# A minibinder against a stress response protein-like protein

## The starting design

The target is a stress response protein-like protein, or possibly one domain of it, and the binder is a 65-residue minibinder. All structures and binding effects described here are computed rather than measured, and may be mistaken.

Target: MKVLLGIGGSDDSIRALEKTVERAANAGDDLTVAIVDNPAVERSHEDIESKVEEVLDERGVDAAVRHLDGDPGSALVDLAENEGFEQLVLGGGETSPMGKIQIGNIAEFVLLNSHVTVTLVR

Starting binder: SPDEISVKGISREELDDYFARIMAVLRRGGGPEAAREIAAIYREMPEALWPLVDRKVDEAERRAQ

The predicted pose of the binder on its target:
Amino acid sequence: MKVLLGIGGSDDSIRALEKTVERAANAGDDLTVAIVDNPAVERSHEDIESKVEEVLDERGVDAAVRHLDGDPGSALVDLAENEGFEQLVLGGGETSPMGKIQIGNIAEFVLLNSHVTVTLVR
Amino acid sequence: SPDEISVKGISREELDDYFARIMAVLRRGGGPEAAREIAAIYREMPEALWPLVDRKVDEAERRAQ
Repeated sequence: MKVLLGIGGSDDSIRALEKTVERAANAGDDLTVAIVDNPAVERSHEDIESKVEEVLDERGVDAAVRHLDGDPGSALVDLAENEGFEQLVLGGGETSPMGKIQIGNIAEFVLLNSHVTVTLVR
Repeated sequence: SPDEISVKGISREELDDYFARIMAVLRRGGGPEAAREIAAIYREMPEALWPLVDRKVDEAERRAQ
């Protein structure tokens, strides 16, 4: 499967990275990791990329790594659709202590605007 | 995987219809009967719509205050 993973460096996105790389290793997915801006996160793209490379090496997965500029939701949807990805993966969707499913602004935009299958990894 | 929510092709009309049905129940009043009706609406809809509907309901409730 041709899979795009979007990460902004939050703990949710790092969990999604680990799970998605595991899936790619087991299923032989064609994985691309796209690093996007997330104003709620103080990690640099360089630090995020170093973490991505560490996870890929640990599992023996060869994946393309991209850095996206501009509006993260729009950039992810455009990349997924223009380059023929079958799945767009994001972190999030955890249930709060109050029982509500929680999503961020990037995930909301992507869910509402993507024609490609979107998967939230909790 | 139980830790994933997947969706393909969200219908904005479908989302808006479920949201409108929930708001209609809330406008008629609260209580256990309204809660049962709302739970039934959630069981009808695809799970992928849950986070989007939750967000719209939360926003509507904040505006009512």

The binder lays its N-terminal strand along the target's last strand, with binder D3, I5 and V7 making backbone hydrogen bonds to target R122, L120 and V118. On binder helix 3, W50 and P51 rest against target I101, and L52 against target L111 and L112. Binder E47, R55 and D58 form salt bridges with target R122, E108 and K100, respectively.

Each variant is compared with its parent, the best design so far. Substitutions always refer to the binder.

## The loop after the strand, and helix 3

G9E changes a loop glycine that only grazes target S114. The variant scores below the parent, which is kept. No reliable pose emerges, so there are no new contacts to read, but the loop may need a backbone shape that glycine adopts most easily.

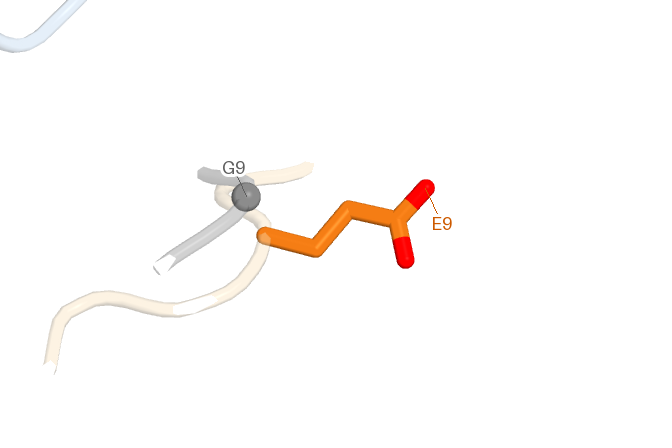
G9E on the parent's pose, with no target residue near enough to draw; in the close-ups, old side chains are gray, new ones orange and target residues blue. Throughout, dashed lines are the polar contacts of just the one model drawn; the text follows the consensus of the predictions, so the two can differ.

W50M replaces the tryptophan lying against target I101. Predicted binding is much stronger, and this variant becomes the parent. Methionine keeps the I101 contact, while binder S6 now packs against target T119 and binder I10 leaves target L111. A flexible chain probably fits around the branched isoleucine better than a broad, rigid ring.

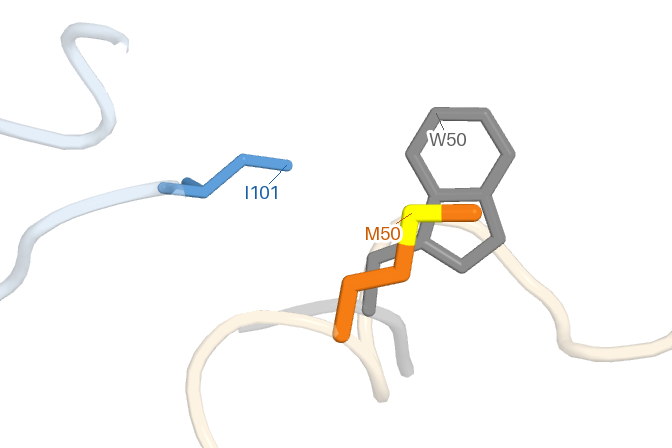
W50M beside target I101.

G9E is tried on this new parent, where the glycine still brushes target S114. The calculation strongly disfavors it. Again the binder has no dependable placement, so the change at position 50 has not made glutamate acceptable here.

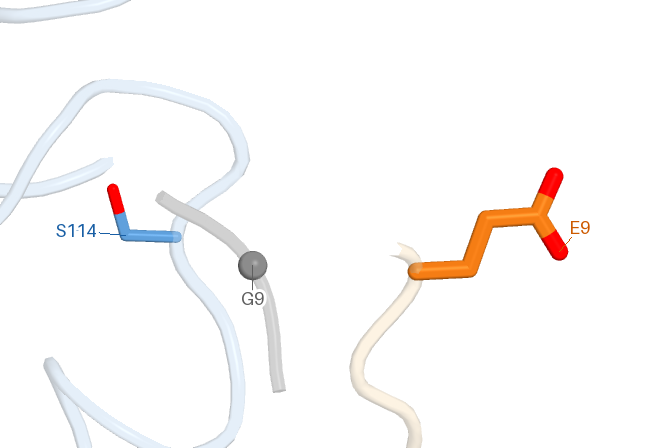
G9E on the parent's pose, with target S114.

A64S alters a residue near the end of helix 3 that has no stable contact with the target. Predicted binding is improved, and the substitution is carried forward. Serine makes no stable contact either, so the interface offers no explanation for the gain.

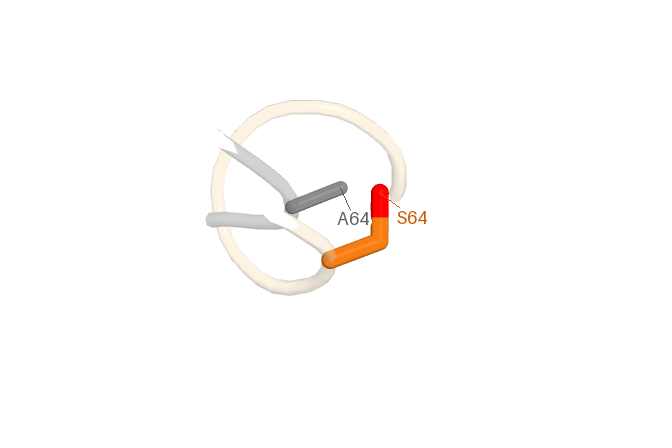
A64S, with no target residue near enough to draw.

## The strand and the surroundings of target L112

S6E replaces a strand serine that hydrogen-bonds to target T119 and packs against it. The modelled interface deteriorates sharply, and no convincing pose remains. A short hydroxyl side chain suits the neighboring threonine, whereas glutamate may be too long and too costly to strip of water.

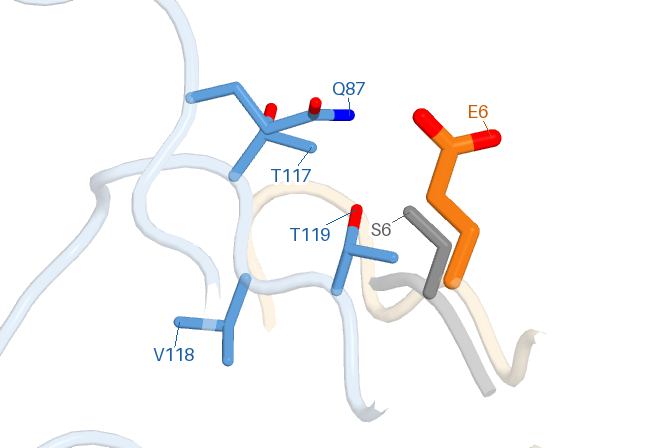
S6E with target Q87, T117, V118 and T119.

V53I enlarges a helix 3 residue that makes no lasting target contact. The variant scores far below the parent. Isoleucine does not engage the target either, so the contacts leave this unexplained; the added carbon may disturb the binder's own packing.

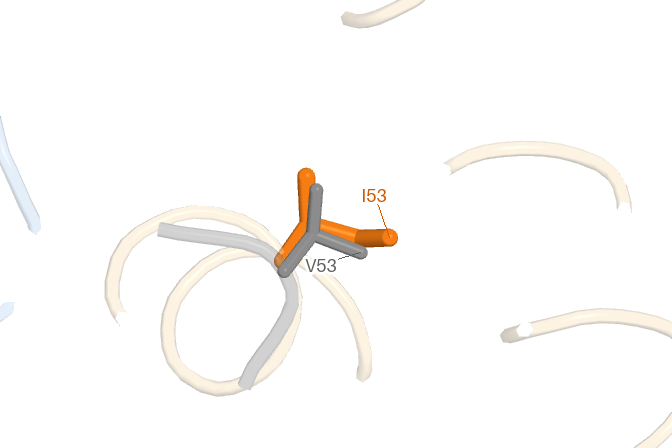
V53I, with no target residue near enough to draw.

R12H changes a helix 1 arginine that lies against target L112 and hydrogen-bonds to its backbone. The calculation favors the variant, which becomes the parent. Histidine preserves both interactions, perhaps at a lower cost in lost motion than the long, flexible arginine.

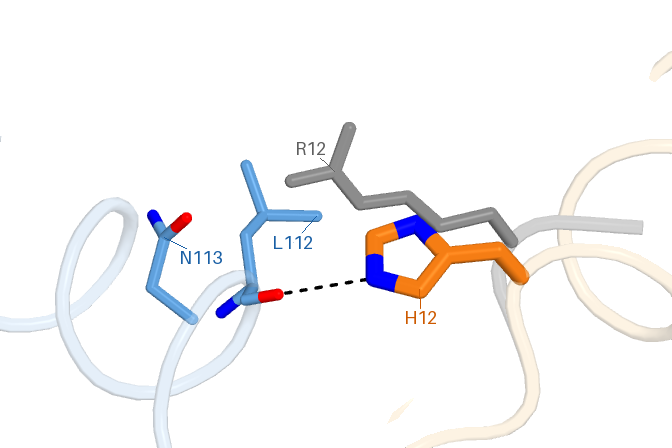
R12H with target L112 and N113.

P46R replaces the loop proline just before helix 3, which has no consistent target contact. Predicted binding is much weaker. The arginine packs against target E108 and forms a salt bridge with it, but the pose shifts. Binder D3, V7 and H12 gain contacts with target K19, L111 and H115, respectively, while binder I5, S6 and I10 lose their packing on target I101, T119 and L112. The new charge pairs apparently do not repay the lost packing, or the loss of proline's rigidity.

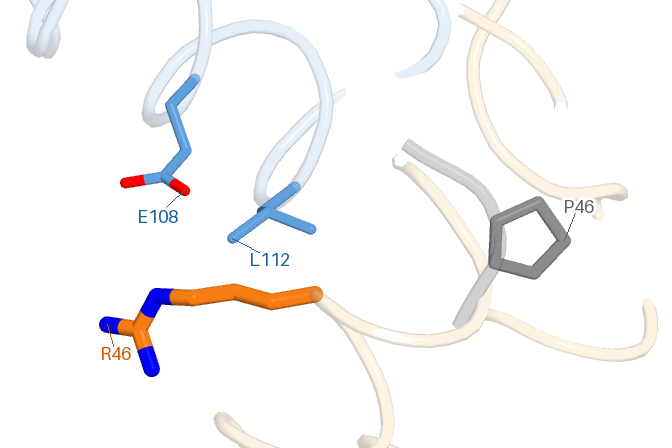
P46R with target E108 and L112, the parent laid onto the variant's pose.

G9E returns on the current parent, whose glycine lightly touches target S114 and H115. Predicted binding is greatly reduced, once more without a reliable pose. The same result across different parents suggests a local constraint in this loop.

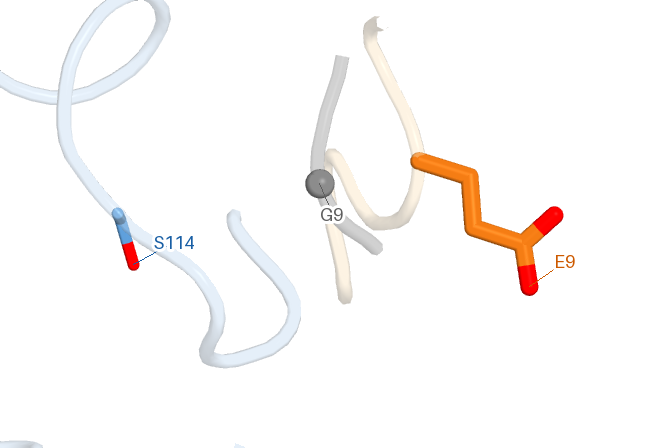
G9E overlaid on the current parent's pose, with target S114.

## The hydrophobic face at target I101 and L112

P51E replaces the proline nestled against target I101 and I103. This variant is heavily disfavored by the calculation and has no well-defined pose. Glutamate would put a charge against nonpolar side chains, and would remove a ring that probably helps shape the start of helix 3.

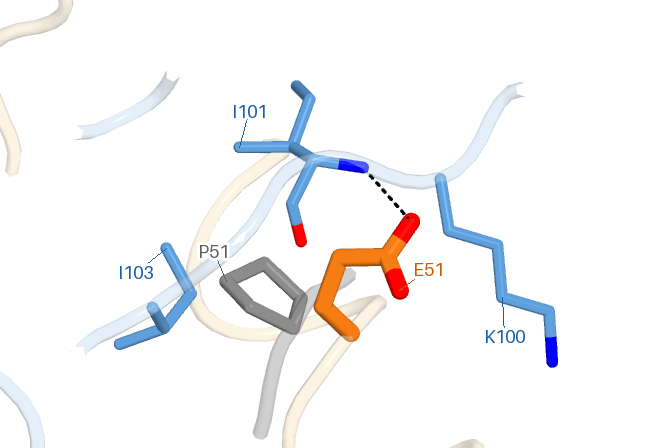
P51E with target K100, I101 and I103.

M50Y puts an aromatic ring where methionine contacts target I101. The modelled interface deteriorates greatly. Tyrosine holds no steady contact, and the binder's loop and helix 1 engage differently. Binder G9 and I10 gain backbone hydrogen bonds to target V116 and L111, and binder L15 packs against target L112. However, binder K8 leaves target T117, and at L112 both the packing of I10 and the hydrogen bond of H12 are lost. Together with the tryptophan comparison, this suggests that position 50 suits a pliable chain better than a ring.

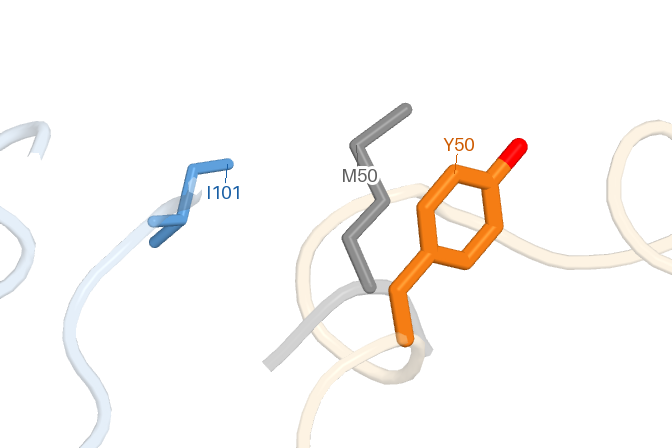
M50Y beside target I101.

L15E changes a helix 1 leucine that only just reaches target L112. Predicted binding drops steeply, and the complex cannot be placed with confidence. So light a contact hardly accounts for this; the leucine may support the binder's core, where a charge would be costly.

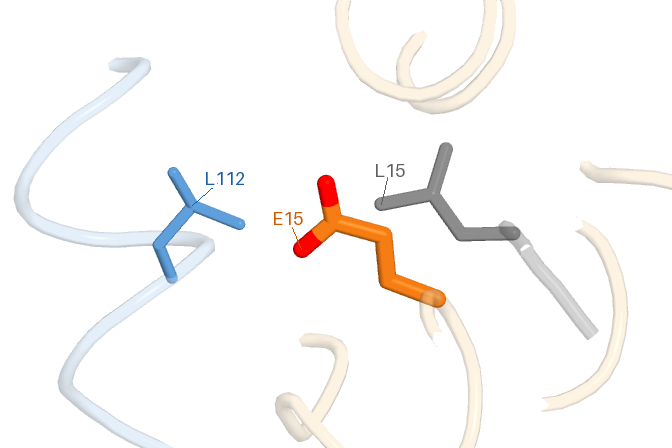
L15E beside target L112.

## The N-terminal strand

E4V replaces a glutamate that forms a salt bridge with target R23 and rests on target T119. Predicted binding is essentially unchanged, and the parent is retained. Valine gives up the salt bridge but packs against target T119 and V121. That contact, along with valine's preference for strands, may offset the lost charge pair.

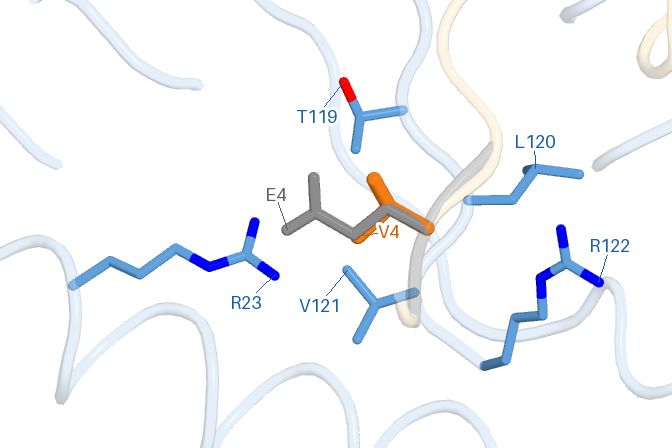
E4V with target R23, T119, L120, V121 and R122.

I5L rearranges a side chain that sits against target I101 and R122, on a residue whose backbone pairs with target L120. The variant scores far below the parent, with no trustworthy pose. Leucine is the same size as isoleucine, so shape seems to matter: branching next to the backbone favors a strand and may fit this site more closely.

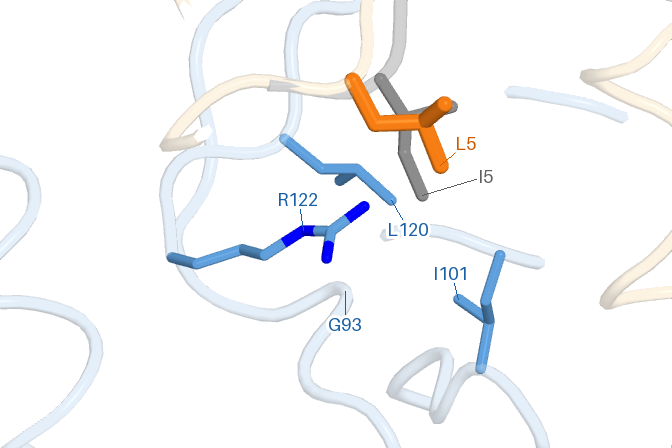
I5L with target G93, I101, L120 and R122.

I5F places a ring at that same site against target I101 and R122. Predicted binding is again much weaker. Phenylalanine keeps the backbone bond and packs against target L120, but no longer against I101 or R122. Binder D3 gains a salt bridge with target K19, and binder R55 packs against target I103, without making up the difference. Hydrophobicity alone appears insufficient at position 5.

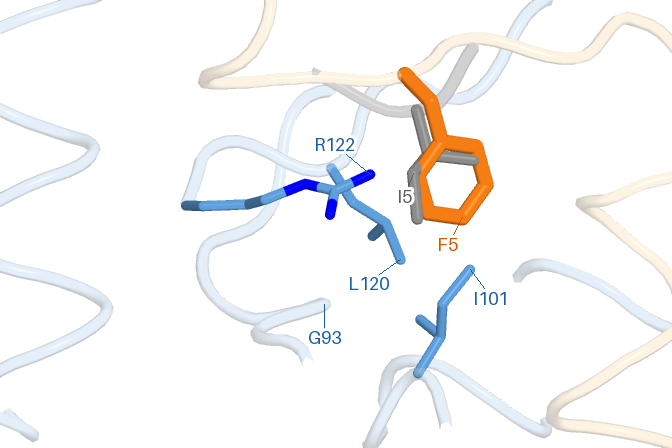
I5F with target G93, I101, L120 and R122.

## Helices 1 and 3 at target L112

H12N replaces the histidine that lies against target L112 and hydrogen-bonds to its backbone. The calculation disfavors it by a wide margin. Asparagine loses the hydrogen bond and scarcely meets L112. It probably lacks the reach and packing surface that both histidine and arginine provide.

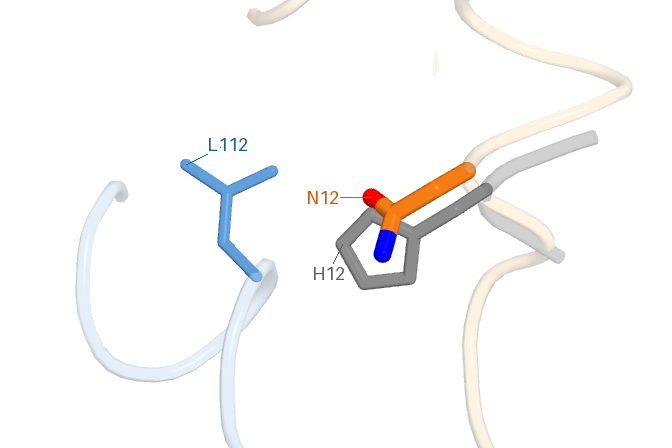
H12N beside target L112.

L52S shortens the leucine seated against target E108, L111 and L112. Predicted binding is greatly reduced, and no settled pose is found. A small polar serine would likely leave this largely hydrophobic patch uncovered.

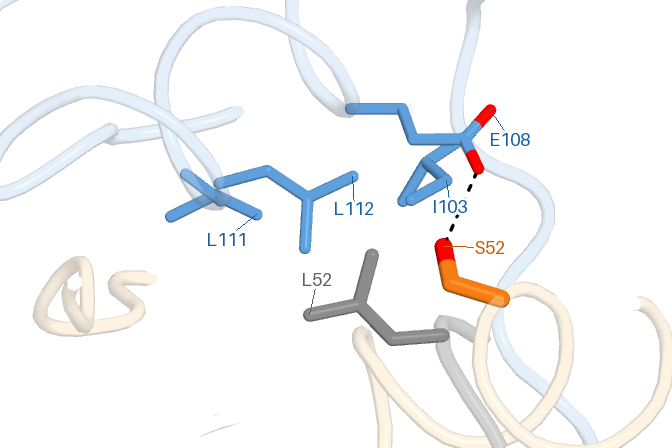
L52S with target I103, E108, L111 and L112.

## The final design

The best design carries W50M, A64S and R12H. It scores far above the starting design, and its interface is predicted with confidence.

Final binder: SPDEISVKGISHEELDDYFARIMAVLRRGGGPEAAREIAAIYREMPEALMPLVDRKVDEAERRSQ

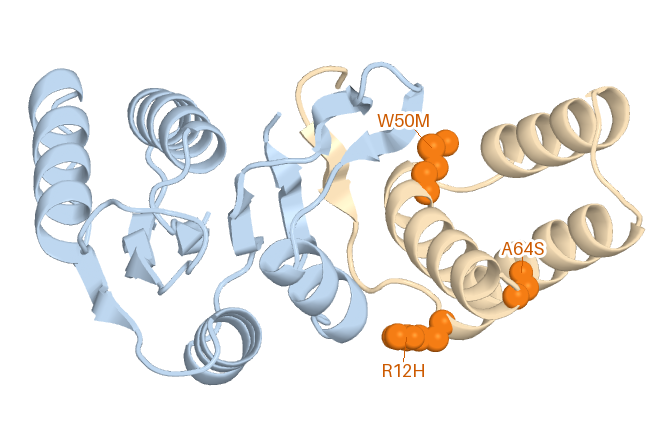
The final complex, with the target pale blue, the binder pale orange and the side chains that differ from the start as orange spheres.

## What this target wants

The predictions favor a binder that pairs a strand with target V118 to R122 and covers the adjoining hydrophobic surface. In that strand, they prefer isoleucine at binder position 5 and a small hydrogen-bonding serine at 6, followed by glycine at 9 in the loop. Position 4 accepts glutamate or valine.

Over target I101 and I103, the favored binder residues are a flexible methionine at 50 and proline at 51. Target L111 and L112 are well served by leucine at 52, and L112 also by histidine at 12, which both packs and reaches the backbone. Salt bridges from binder E47, R55 and D58 to target R122, E108 and K100 persist in the final design, though no variant tests them. Serine at 64 is favored for reasons the contacts do not show.

The predictions argue against aromatic rings at 5 or 50, leucine at 5, glutamate at 6, 9, 15 or 51, and short polar side chains at 12 or 52. They also favor leaving binder P46 and V53 in place, although neither steadily touches the target, and preserving the existing packing over adding a salt bridge that comes with a shifted pose.